# Fitting a nanobody to a bacterial DUF2171 protein

The surface this nanobody covers is a patch of strands, loops and helical segments on a bacterial DUF2171 domain-containing protein. All structures and binding effects described here are computed, not measured.

Target sequence: MSDVSKVREHMDVISSDHKSVGKVDHLDGAKIKLTRQSSPDGEHHHFIPTTWIGRVDQHVHLNRTGADVTAHWEHEARSAVQSR

Starting nanobody: QVQLVESGGGSVQAGGSLRLSCAASGSFSSLKLFGWFRQAPGKEREGVAALMSRSGFTYYADSVKGRFTVSLDNAKNTVYLQMNSLKPEDTALYYCAAVKTALLIGIDPEDYAYWGQGTQVTVSA

The predicted pose of the binder on its target:
């Protein structure tokens, strides 16, 4: 069904309803780490499980809608230490 | 109230370049996602490119990737679409669109709330 071995750095990750979820940073075990730059605020990595992969061609296509992704994806908690 | 006005359309030969502009009036800073769309006669409107204003993240339709660049000039309240290596199949009415809130970047017209009137681009062989 899915082919995790085809996942490459920089691929677009596309929801089942055709929204860009982000770009692949790298595989992190059973998760795809998405680039910080492709996150909504530009500041955080998000992680999605590889079980959400529906198919992989020039893009990673998910079997989840954009709404499902944003409701359930893991958010890397950024440790921001400010001395101001 | 937000108003979007496109400009820069015209006729060019294949291989040529055009730069479209989308000037936003009103609450420009409240707009978080900008998109460019196009519609050729007899075809459905399709997404071309999008830009998330906060992150600068861009997304392109496969048919234009590498040829088109979307960018934002906050000082001028203007979004641009630089179109290079134009092909006859790029001929269409081009629309600028925007929305105040978005978590994901996408090129589905249903996700956009504000629309311009369109500017014609014609690419001859």
């Amino acid at each position: 069904m899915s082919d995790v071995s085809k996942v490459r750095e920089h691929m677009d990750v596309i929801s089942s309803d055709h929204k860009s979820v982000g770009k692949v940073d790298h595989l992190d075990g059973a998760k795809i780490k998405l680039t910080r730059q492709s996150s909504p605020d530009g500041e955080h990595h998000h992680f999605i499980p590889t079980t959400w992969i529906g198919r992989v061609d020039q893009h990673v296509h998910l079997n989840r809608t954009g709404a499902d992704v944003t409701a359930h994806w893991e958010h890397e908690a950024r440790s921001a230490v400010q001395s101001r | 109230q937000v108003q979007l006005v496109e400009s820069g359309g015209g006729s060019v030969q294949a291989g040529g370049s055009l730069r479209l502009s989308c000037a936003a009036s009103g609450s420009f800073s409240s707009l978080k996602l900008f998109g460019w769309f196009r519609q050729a006669p007899g075809k459905e409107r399709e997404g071309v490119a999008a830009l998330m204003s906060r992150s600068g993240f861009t997304y392109y339709a496969d048919s234009v990737k590498g040829r088109f660049t979307v960018s934002l000039d906050n000082a001028k309240n203007t979004v641009y679409l630089q179109m290079n290596s134009l092909k006859p199949e790029d001929t269409a009415l081009y629309y600028c669109a925007a929305v105040k809130t978005a978590l994901l970047i996408g090129i589905d017209p249903e996700d956009y709330a504000y629309w311009g009137q369109g500017t014609q681009v014609t690419v001859s062989a």

Numbering runs sequentially along each chain, without an antibody scheme. Every replacement is in the binder, whose recognition loops are CDR1, CDR2 and CDR3. Each candidate is made from the current lead, the best design so far, and compared with it.

## 1. R54H and S55Y

Q: The starting design has no reliable placement on the target, so the contacts of its CDR2 residues Arg54 and Ser55 are unknown. If built, would a candidate with R54H and S55Y bind better?

A: Probably not; it is predicted to fall short. Its placement is also uncertain, so contacts offer no explanation.

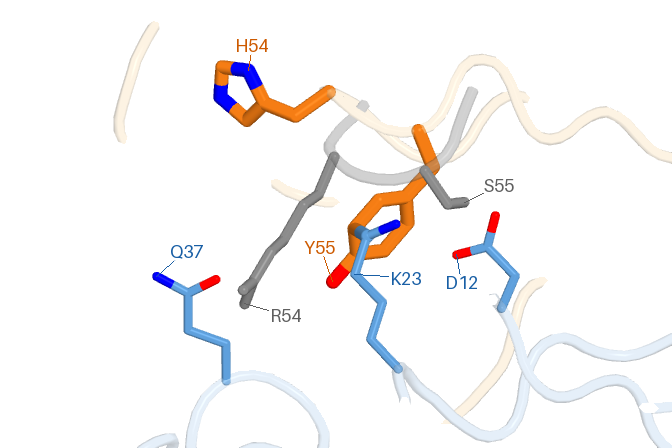
R54H and S55Y, with the old binder overlaid on the new pose, show old side chains in gray, new ones in orange and target Asp12, Lys23 and Gln37 in blue. Here and below, any dashes link polar atoms that lie close in one sampled model; the discussion ignores those that don't recur across predictions.

## 2. S55G and L103F

Q: Binder Ser55 and Leu103 have no established partners. Do S55G in CDR2 and L103F in CDR3 weaken the interaction?

A: Yes, the modelled interaction weakens. No dependable pose emerges, and the effects of added flexibility and aromatic bulk cannot be separated.

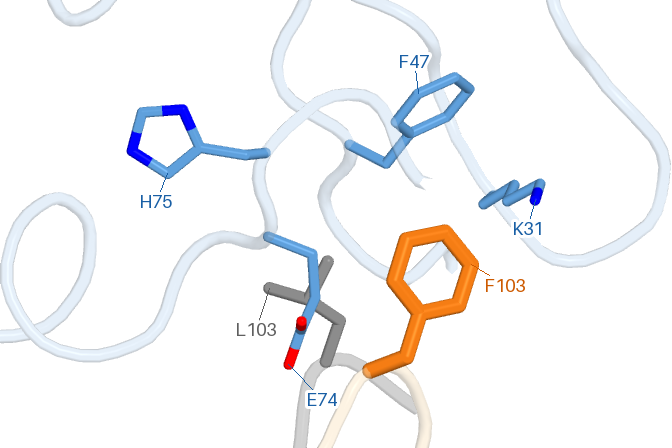
L103F appears near target Lys31, Phe47, Glu74 and His75, with the old binder overlaid on the new pose.

## 3. L33E

Q: Does the nanobody bind better with L33E, which puts a negative charge in place of CDR1 Leu33, whose contacts are unknown?

A: No, predicted binding is worse. The pose stays unresolved, as does the cause.

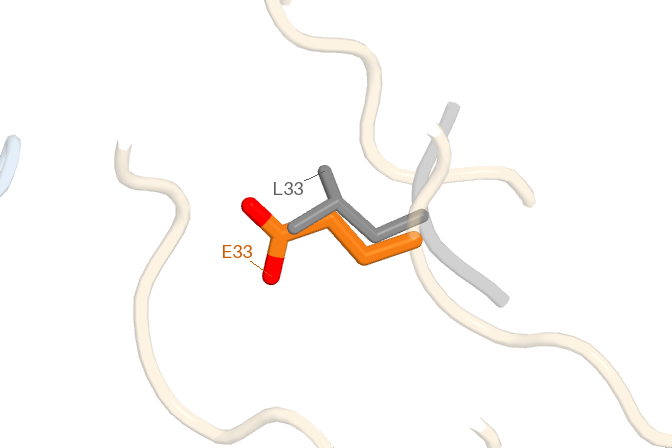
L33E is shown with no target residue near enough to draw.

## 4. F57Q

Q: CDR2 Phe57 has no defined contacts in the current lead. Does F57Q undermine binding?

A: Yes, it is predicted to. There is still no trustworthy pose, so a need for the aromatic ring is only a guess.

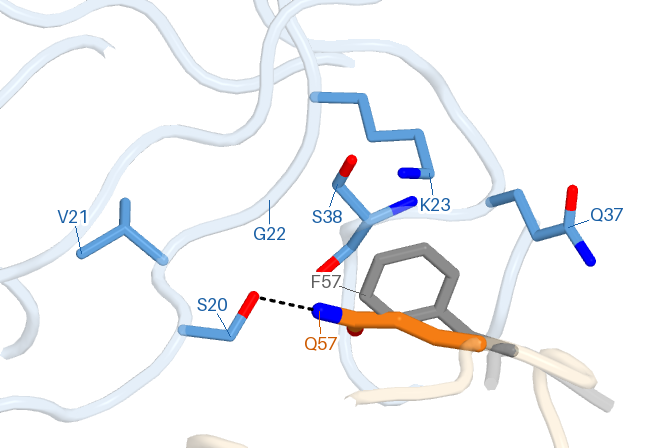
F57Q is shown with target Ser20 through Lys23, Gln37 and Ser38.

## 5. S55G and L104D

Q: With the partners of binder Ser55 and Leu104 undetermined, how does S55G look for binding when paired with L104D in CDR3?

A: Poor; computed binding deteriorates. The candidate finds no clear placement, and neither replacement can be blamed individually.

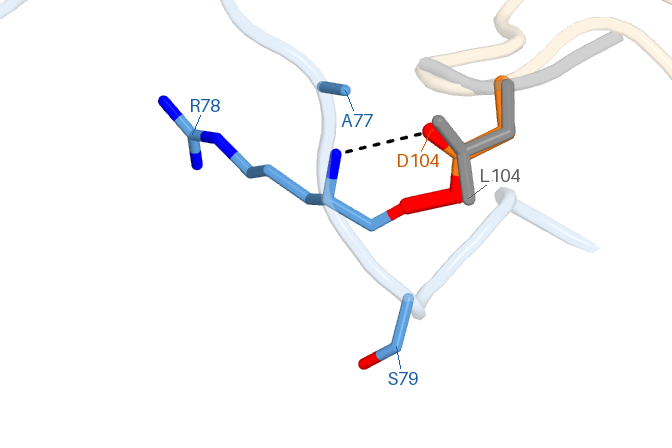
L104D appears near target Ala77, Arg78 and Ser79, with the old binder overlaid on the new pose.

## 6. L104V

Q: L104V shortens the same unplaced leucine while keeping it hydrophobic. Is it expected to strengthen, weaken or preserve binding?

A: It strengthens binding, by this estimate, and is carried forward. A credible pose appears, with binder Val104 against target Lys19 and Val21. Valine branches at its beta carbon, next to the backbone, which may steady the loop while presenting a compact nonpolar surface.

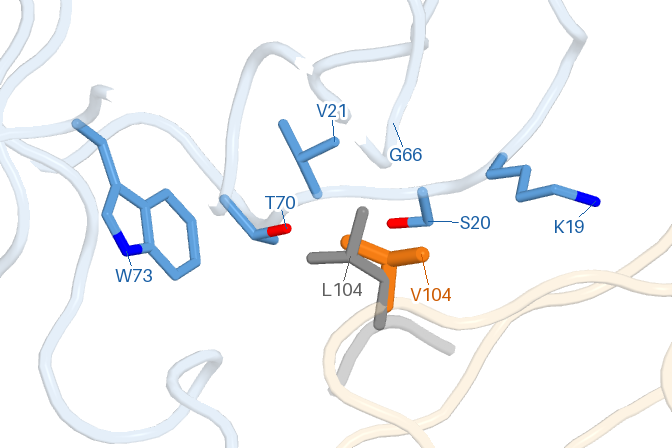
L104V is shown with target Lys19, Ser20, Val21, Gly66, Thr70 and Trp73.

## 7. L103G

Q: CDR3 Leu103 now rests on target Pro40 and Thr70. Would an L103G candidate beat the current lead?

A: Probably not; it is predicted to fall far short. The pose becomes unreliable, plausibly because glycine removes hydrophobic packing and loosens the loop.

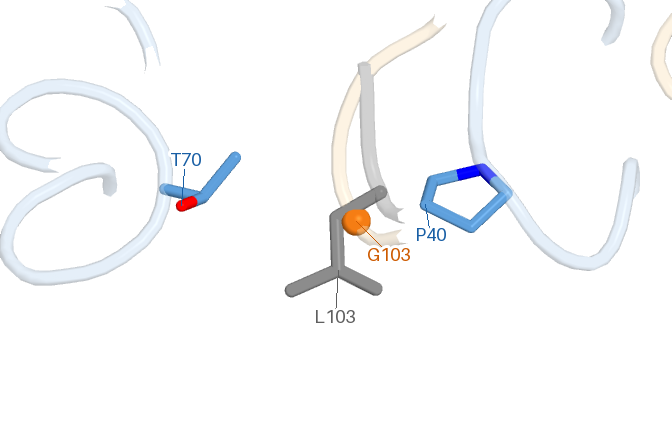
L103G is shown with target Pro40 and Thr70.

## 8. S55L

Q: Binder Ser55 hydrogen-bonds to the backbone of target Ser39. Does S55L weaken the interaction?

A: Yes, the predicted interaction weakens greatly, and the placement is lost. Leucine has no hydroxyl to make that bond and may crowd the target loop.

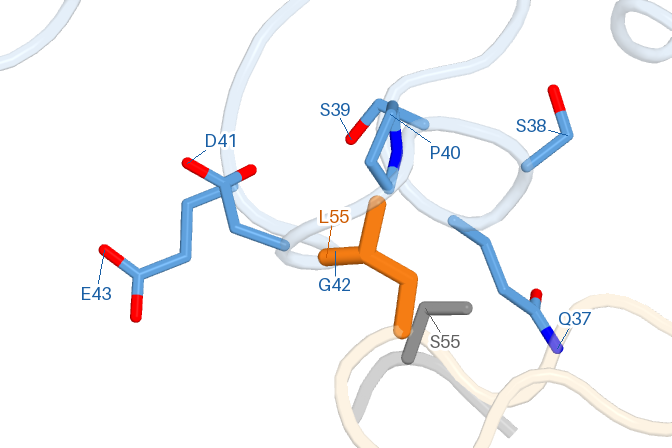
S55L, overlaid on the earlier design's pose, is shown with target Gln37 through Glu43.

## 9. V104M

Q: Binder Val104 touches target Lys19 and Val21. Does the nanobody bind better with V104M?

A: No, modelled binding is far worse, with no settled pose. Methionine is nonpolar but long and unbranched, suggesting that hydrophobicity alone is not enough here.

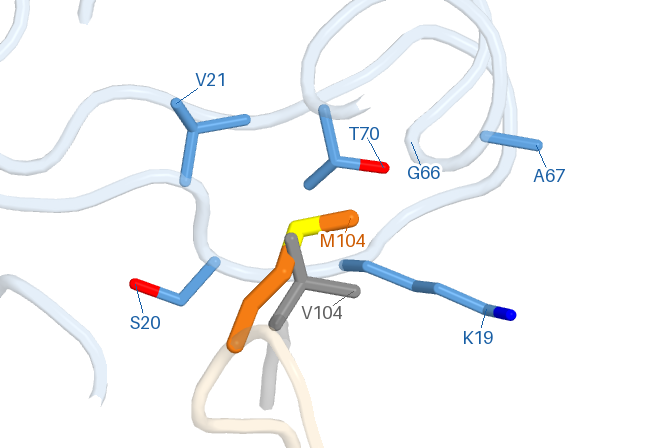
V104M is shown with target Lys19, Val21, Gly66, Ala67 and Thr70.

## 10. R54V and V104I

Q: Binder Arg54 lies against target Asp41, and binder Val104 against target Lys19 and Val21. Do R54V and V104I undermine what the current lead does well?

A: No, they build on it with a large predicted gain, and both are carried forward. Val54 still touches Asp41, while Ile104 keeps valine's partners and reaches target Gly66, Thr70 and Trp73. Elsewhere, binder Ser55 gains a hydrogen bond to the backbone of target Gln37, and binder Phe57 and Ile105 gain packing on target Gln37 and Ser20, respectively. Isoleucine probably fills more space while preserving the beta branch, but the credit belongs to the pair.

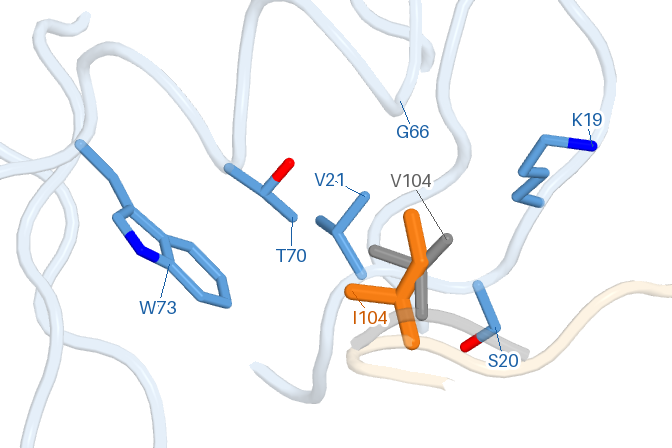
V104I is shown with target Lys19, Val21, Gly66, Thr70 and Trp73.

## 11. M52R

Q: CDR2 Met52 only grazes target Pro40. How does M52R look for binding?

A: Poor; predicted binding deteriorates sharply. Arg52 hydrogen-bonds to the backbone of target Ser38 and contacts Ser39 and Pro40. Binder Ser55 also settles against target Gln37, and binder Asp108 forms a salt bridge with target Lys19. However, binder Leu103 leaves Pro40, and binder Ile107 leaves target His18 and Lys19. The lost CDR3 packing apparently outweighs the new contacts.

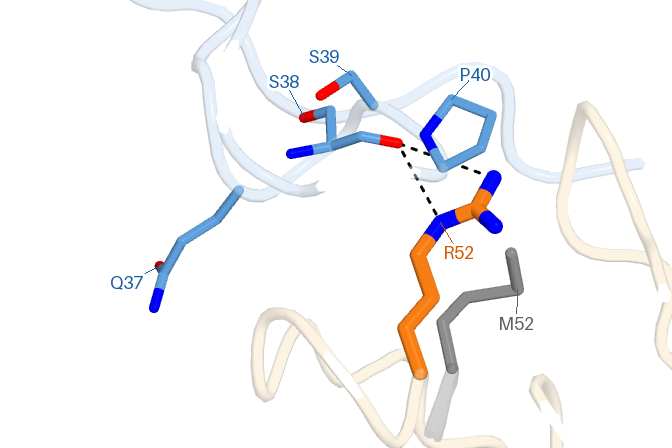
M52R is shown with target Gln37 through Pro40.

## 12. I104L

Q: Binder Ile104 nestles among target Lys19, Val21, Gly66, Thr70 and Trp73. Is I104L expected to strengthen, weaken or preserve binding?

A: It weakens binding greatly, by this estimate, leaving no convincing pose. Leucine matches isoleucine in size but branches farther out, so shape seems decisive.

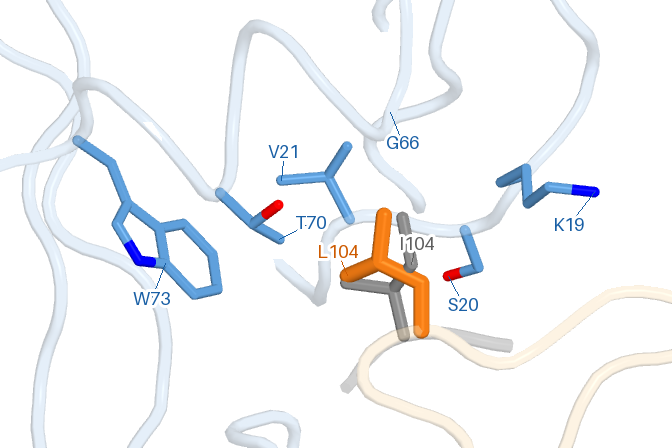
I104L is shown with target Lys19, Val21, Gly66, Thr70 and Trp73.

## 13. I104H

Q: I104H replaces that same isoleucine between target Val21 and Thr70. If built, would this candidate outdo the current lead?

A: Probably not; computed binding falls far short, and the placement turns doubtful. A flat, polar ring likely fits badly where a branched hydrocarbon sits.

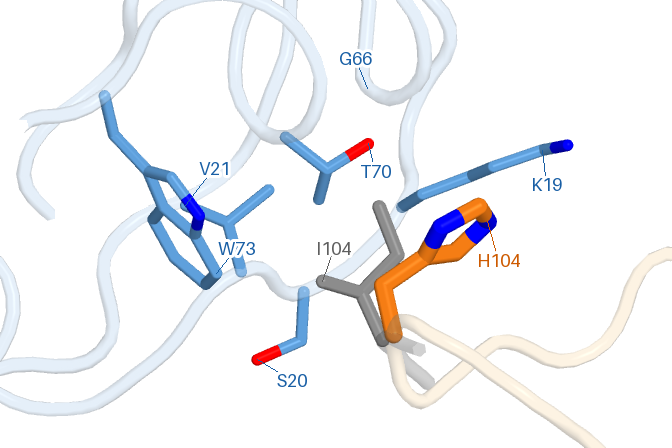
I104H is shown with target Lys19, Val21, Gly66, Thr70 and Trp73.

## 14. S55G

Q: Binder Ser55 now hydrogen-bonds to the target backbone at Gln37 and Ser39. Does S55G alone weaken the interaction?

A: Yes, the prediction is much weaker, without a stable pose. Since both smaller glycine and larger leucine fare badly, the missing hydroxyl is a likely common cause.

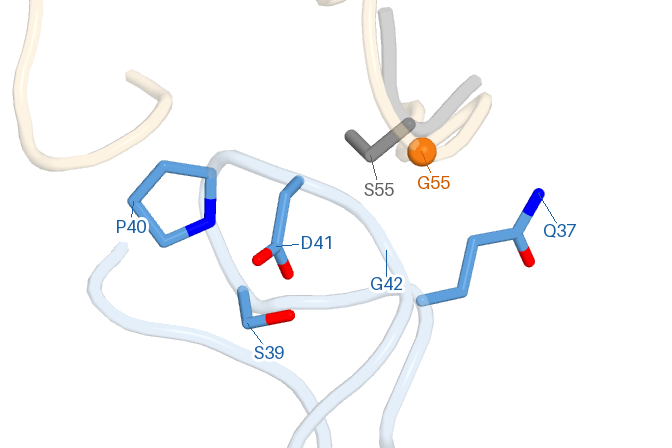
S55G, overlaid on the earlier design's pose, is shown with target Gln37 and Ser39 through Gly42.

## 15. I105L

Q: CDR3 Ile105 leans on target Ser20, and their backbones share a hydrogen bond. Is binding better with I105L?

A: No, it is predicted to be far worse, and the pose is no longer dependable. Beta-branched residues favor extended backbones, so isoleucine may help align CDR3 with the target strand.

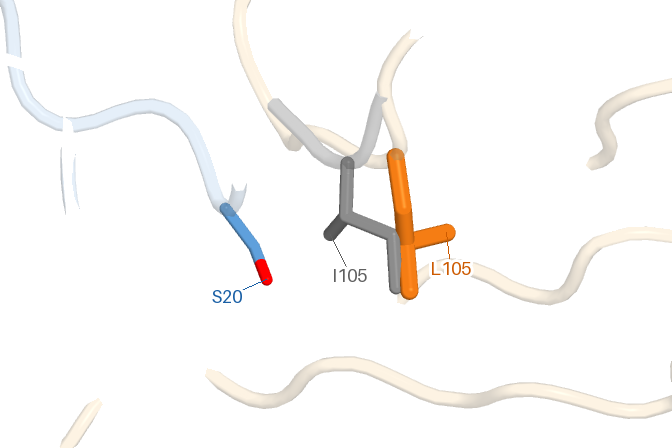
I105L is shown with target Ser20.

## 16. I107T

Q: CDR3 Ile107 covers target His18, Lys19 and Ser20. Does I107T undermine the current lead's binding?

A: Yes, severely, as modelled. Thr107 hydrogen-bonds to the His18 backbone but gives up the packing, and binder Asp108 loses its hold on His18. The new bond seems a poor exchange for that nonpolar coverage.

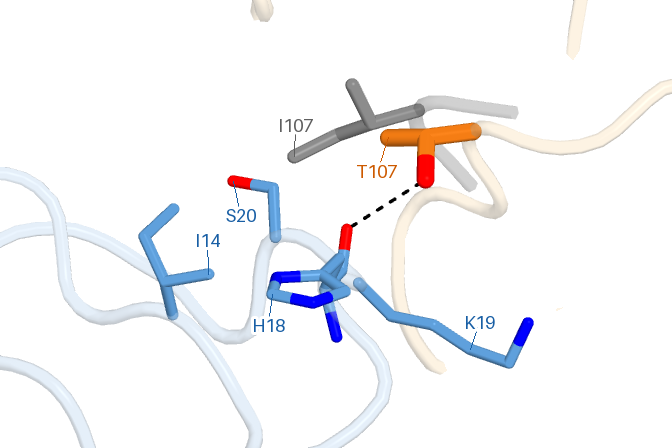
I107T is shown with target Ile14, His18, Lys19 and Ser20.

## 17. D108S

Q: CDR3 Asp108 touches and hydrogen-bonds to target His18. How does D108S look for binding?

A: Poor; predicted binding declines. Ser108 makes no lasting target contact, and binder Ile105 and Ile107 lose their packing against target Ser20. Serine may lack the reach or charge to hold this end of the loop.

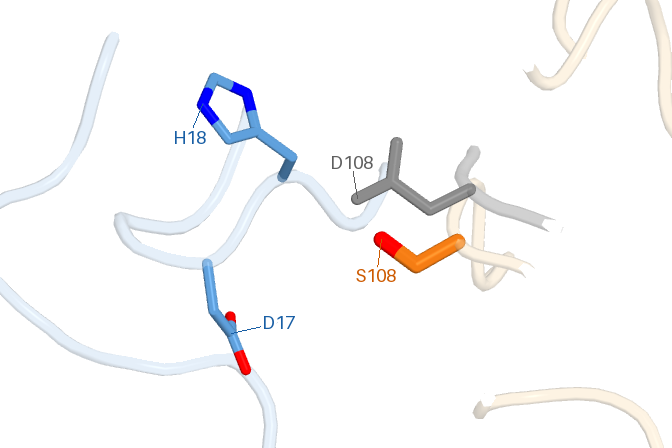
D108S is shown with target Asp17 and His18.

## 18. F57Y and I104F

Q: Binder Phe57 contacts target Gly22, Lys23, Gln37 and Ser38, while binder Ile104 fills the space by target Val21 and Thr70. Should F57Y with I104F strengthen, weaken or preserve binding?

A: The pair weakens it greatly, by this estimate, and no reliable pose remains. Phenylalanine may be too bulky at 104, though tyrosine's added hydroxyl could also contribute.

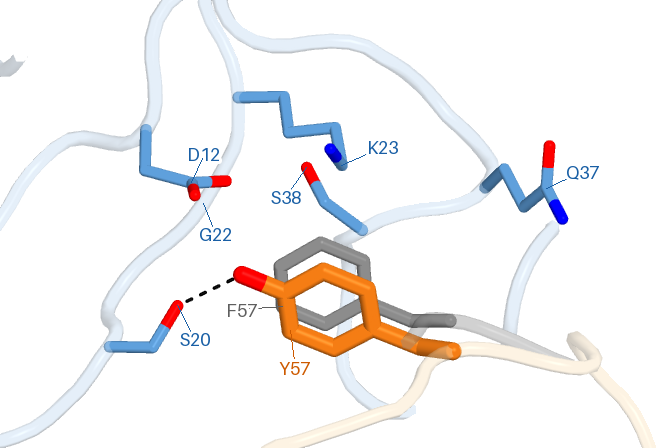
F57Y is shown with target Asp12, Gly22, Lys23, Gln37 and Ser38.

## 19. G106Y

Q: CDR3 Gly106 just brushes target Lys19. Assuming a G106Y candidate were built, would it beat the current lead?

A: Most likely, yes; predicted binding improves, and G106Y is kept. Tyr106 lies against Lys19, although binder Ile104 loses contact with target Trp73, and binder Ile107 with target Ser20. An aromatic ring suits lysine's long hydrocarbon stem, which may more than repay those losses.

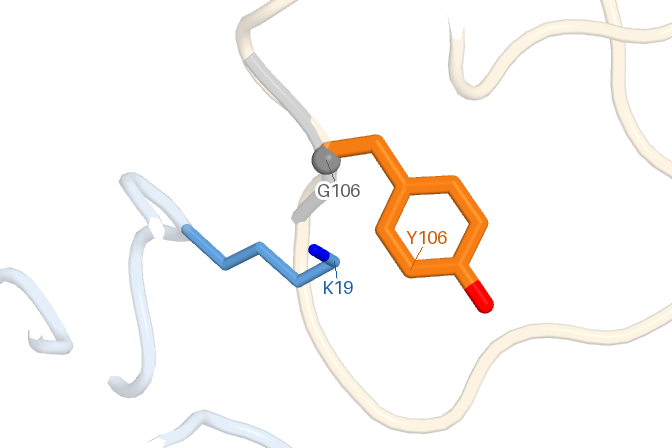
G106Y is shown with target Lys19.

## The resulting design

The best design overall carries R54V, L104I (by way of valine) and G106Y. It has a confidently modelled interface and is predicted to bind far better than the start.

Final sequence: QVQLVESGGGSVQAGGSLRLSCAASGSFSSLKLFGWFRQAPGKEREGVAALMSVSGFTYYADSVKGRFTVSLDNAKNTVYLQMNSLKPEDTALYYCAAVKTALIIYIDPEDYAYWGQGTQVTVSA

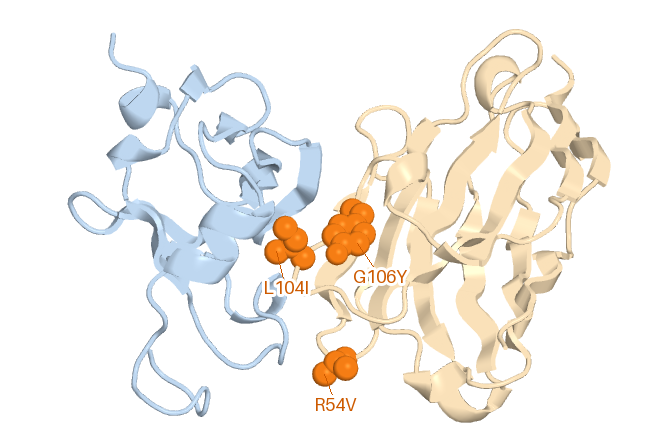
The whole final complex shows the target in pale blue, the binder in pale orange and side chains that differ from the start as orange spheres.

## What this target wants from a binder

The predictions favor a largely hydrophobic CDR3 laid along target His18 through Val21. Binder position 104 does best with a beta-branched hydrocarbon, with isoleucine reaching across to target Gly66 and Thr70. Around it, they favor leucine at 103 against target Pro40 and Thr70, isoleucine at 105 paired with target Ser20, tyrosine at 106 on target Lys19, and isoleucine at 107 and aspartate at 108 by target His18.

In CDR2, they favor a small hydrogen-bonding serine at 55 near target Gln37, and phenylalanine at 57 over target Gly22 and Lys23. The final model also has salt bridges from binder Lys65 and Asp111 to target Asp12 and Lys19, and hydrogen bonds from binder Gly56 and Asp62 to target Gln37 and His59, respectively, though no candidate tests them.

The predictions argue against leucine, methionine or histidine at binder position 104, leucine at 105, glycine or leucine at 55, and shrinking 103, 107 or 108. They also disfavor glutamate at 33, and new polar contacts that come at the cost of CDR3 packing, as with arginine at 52.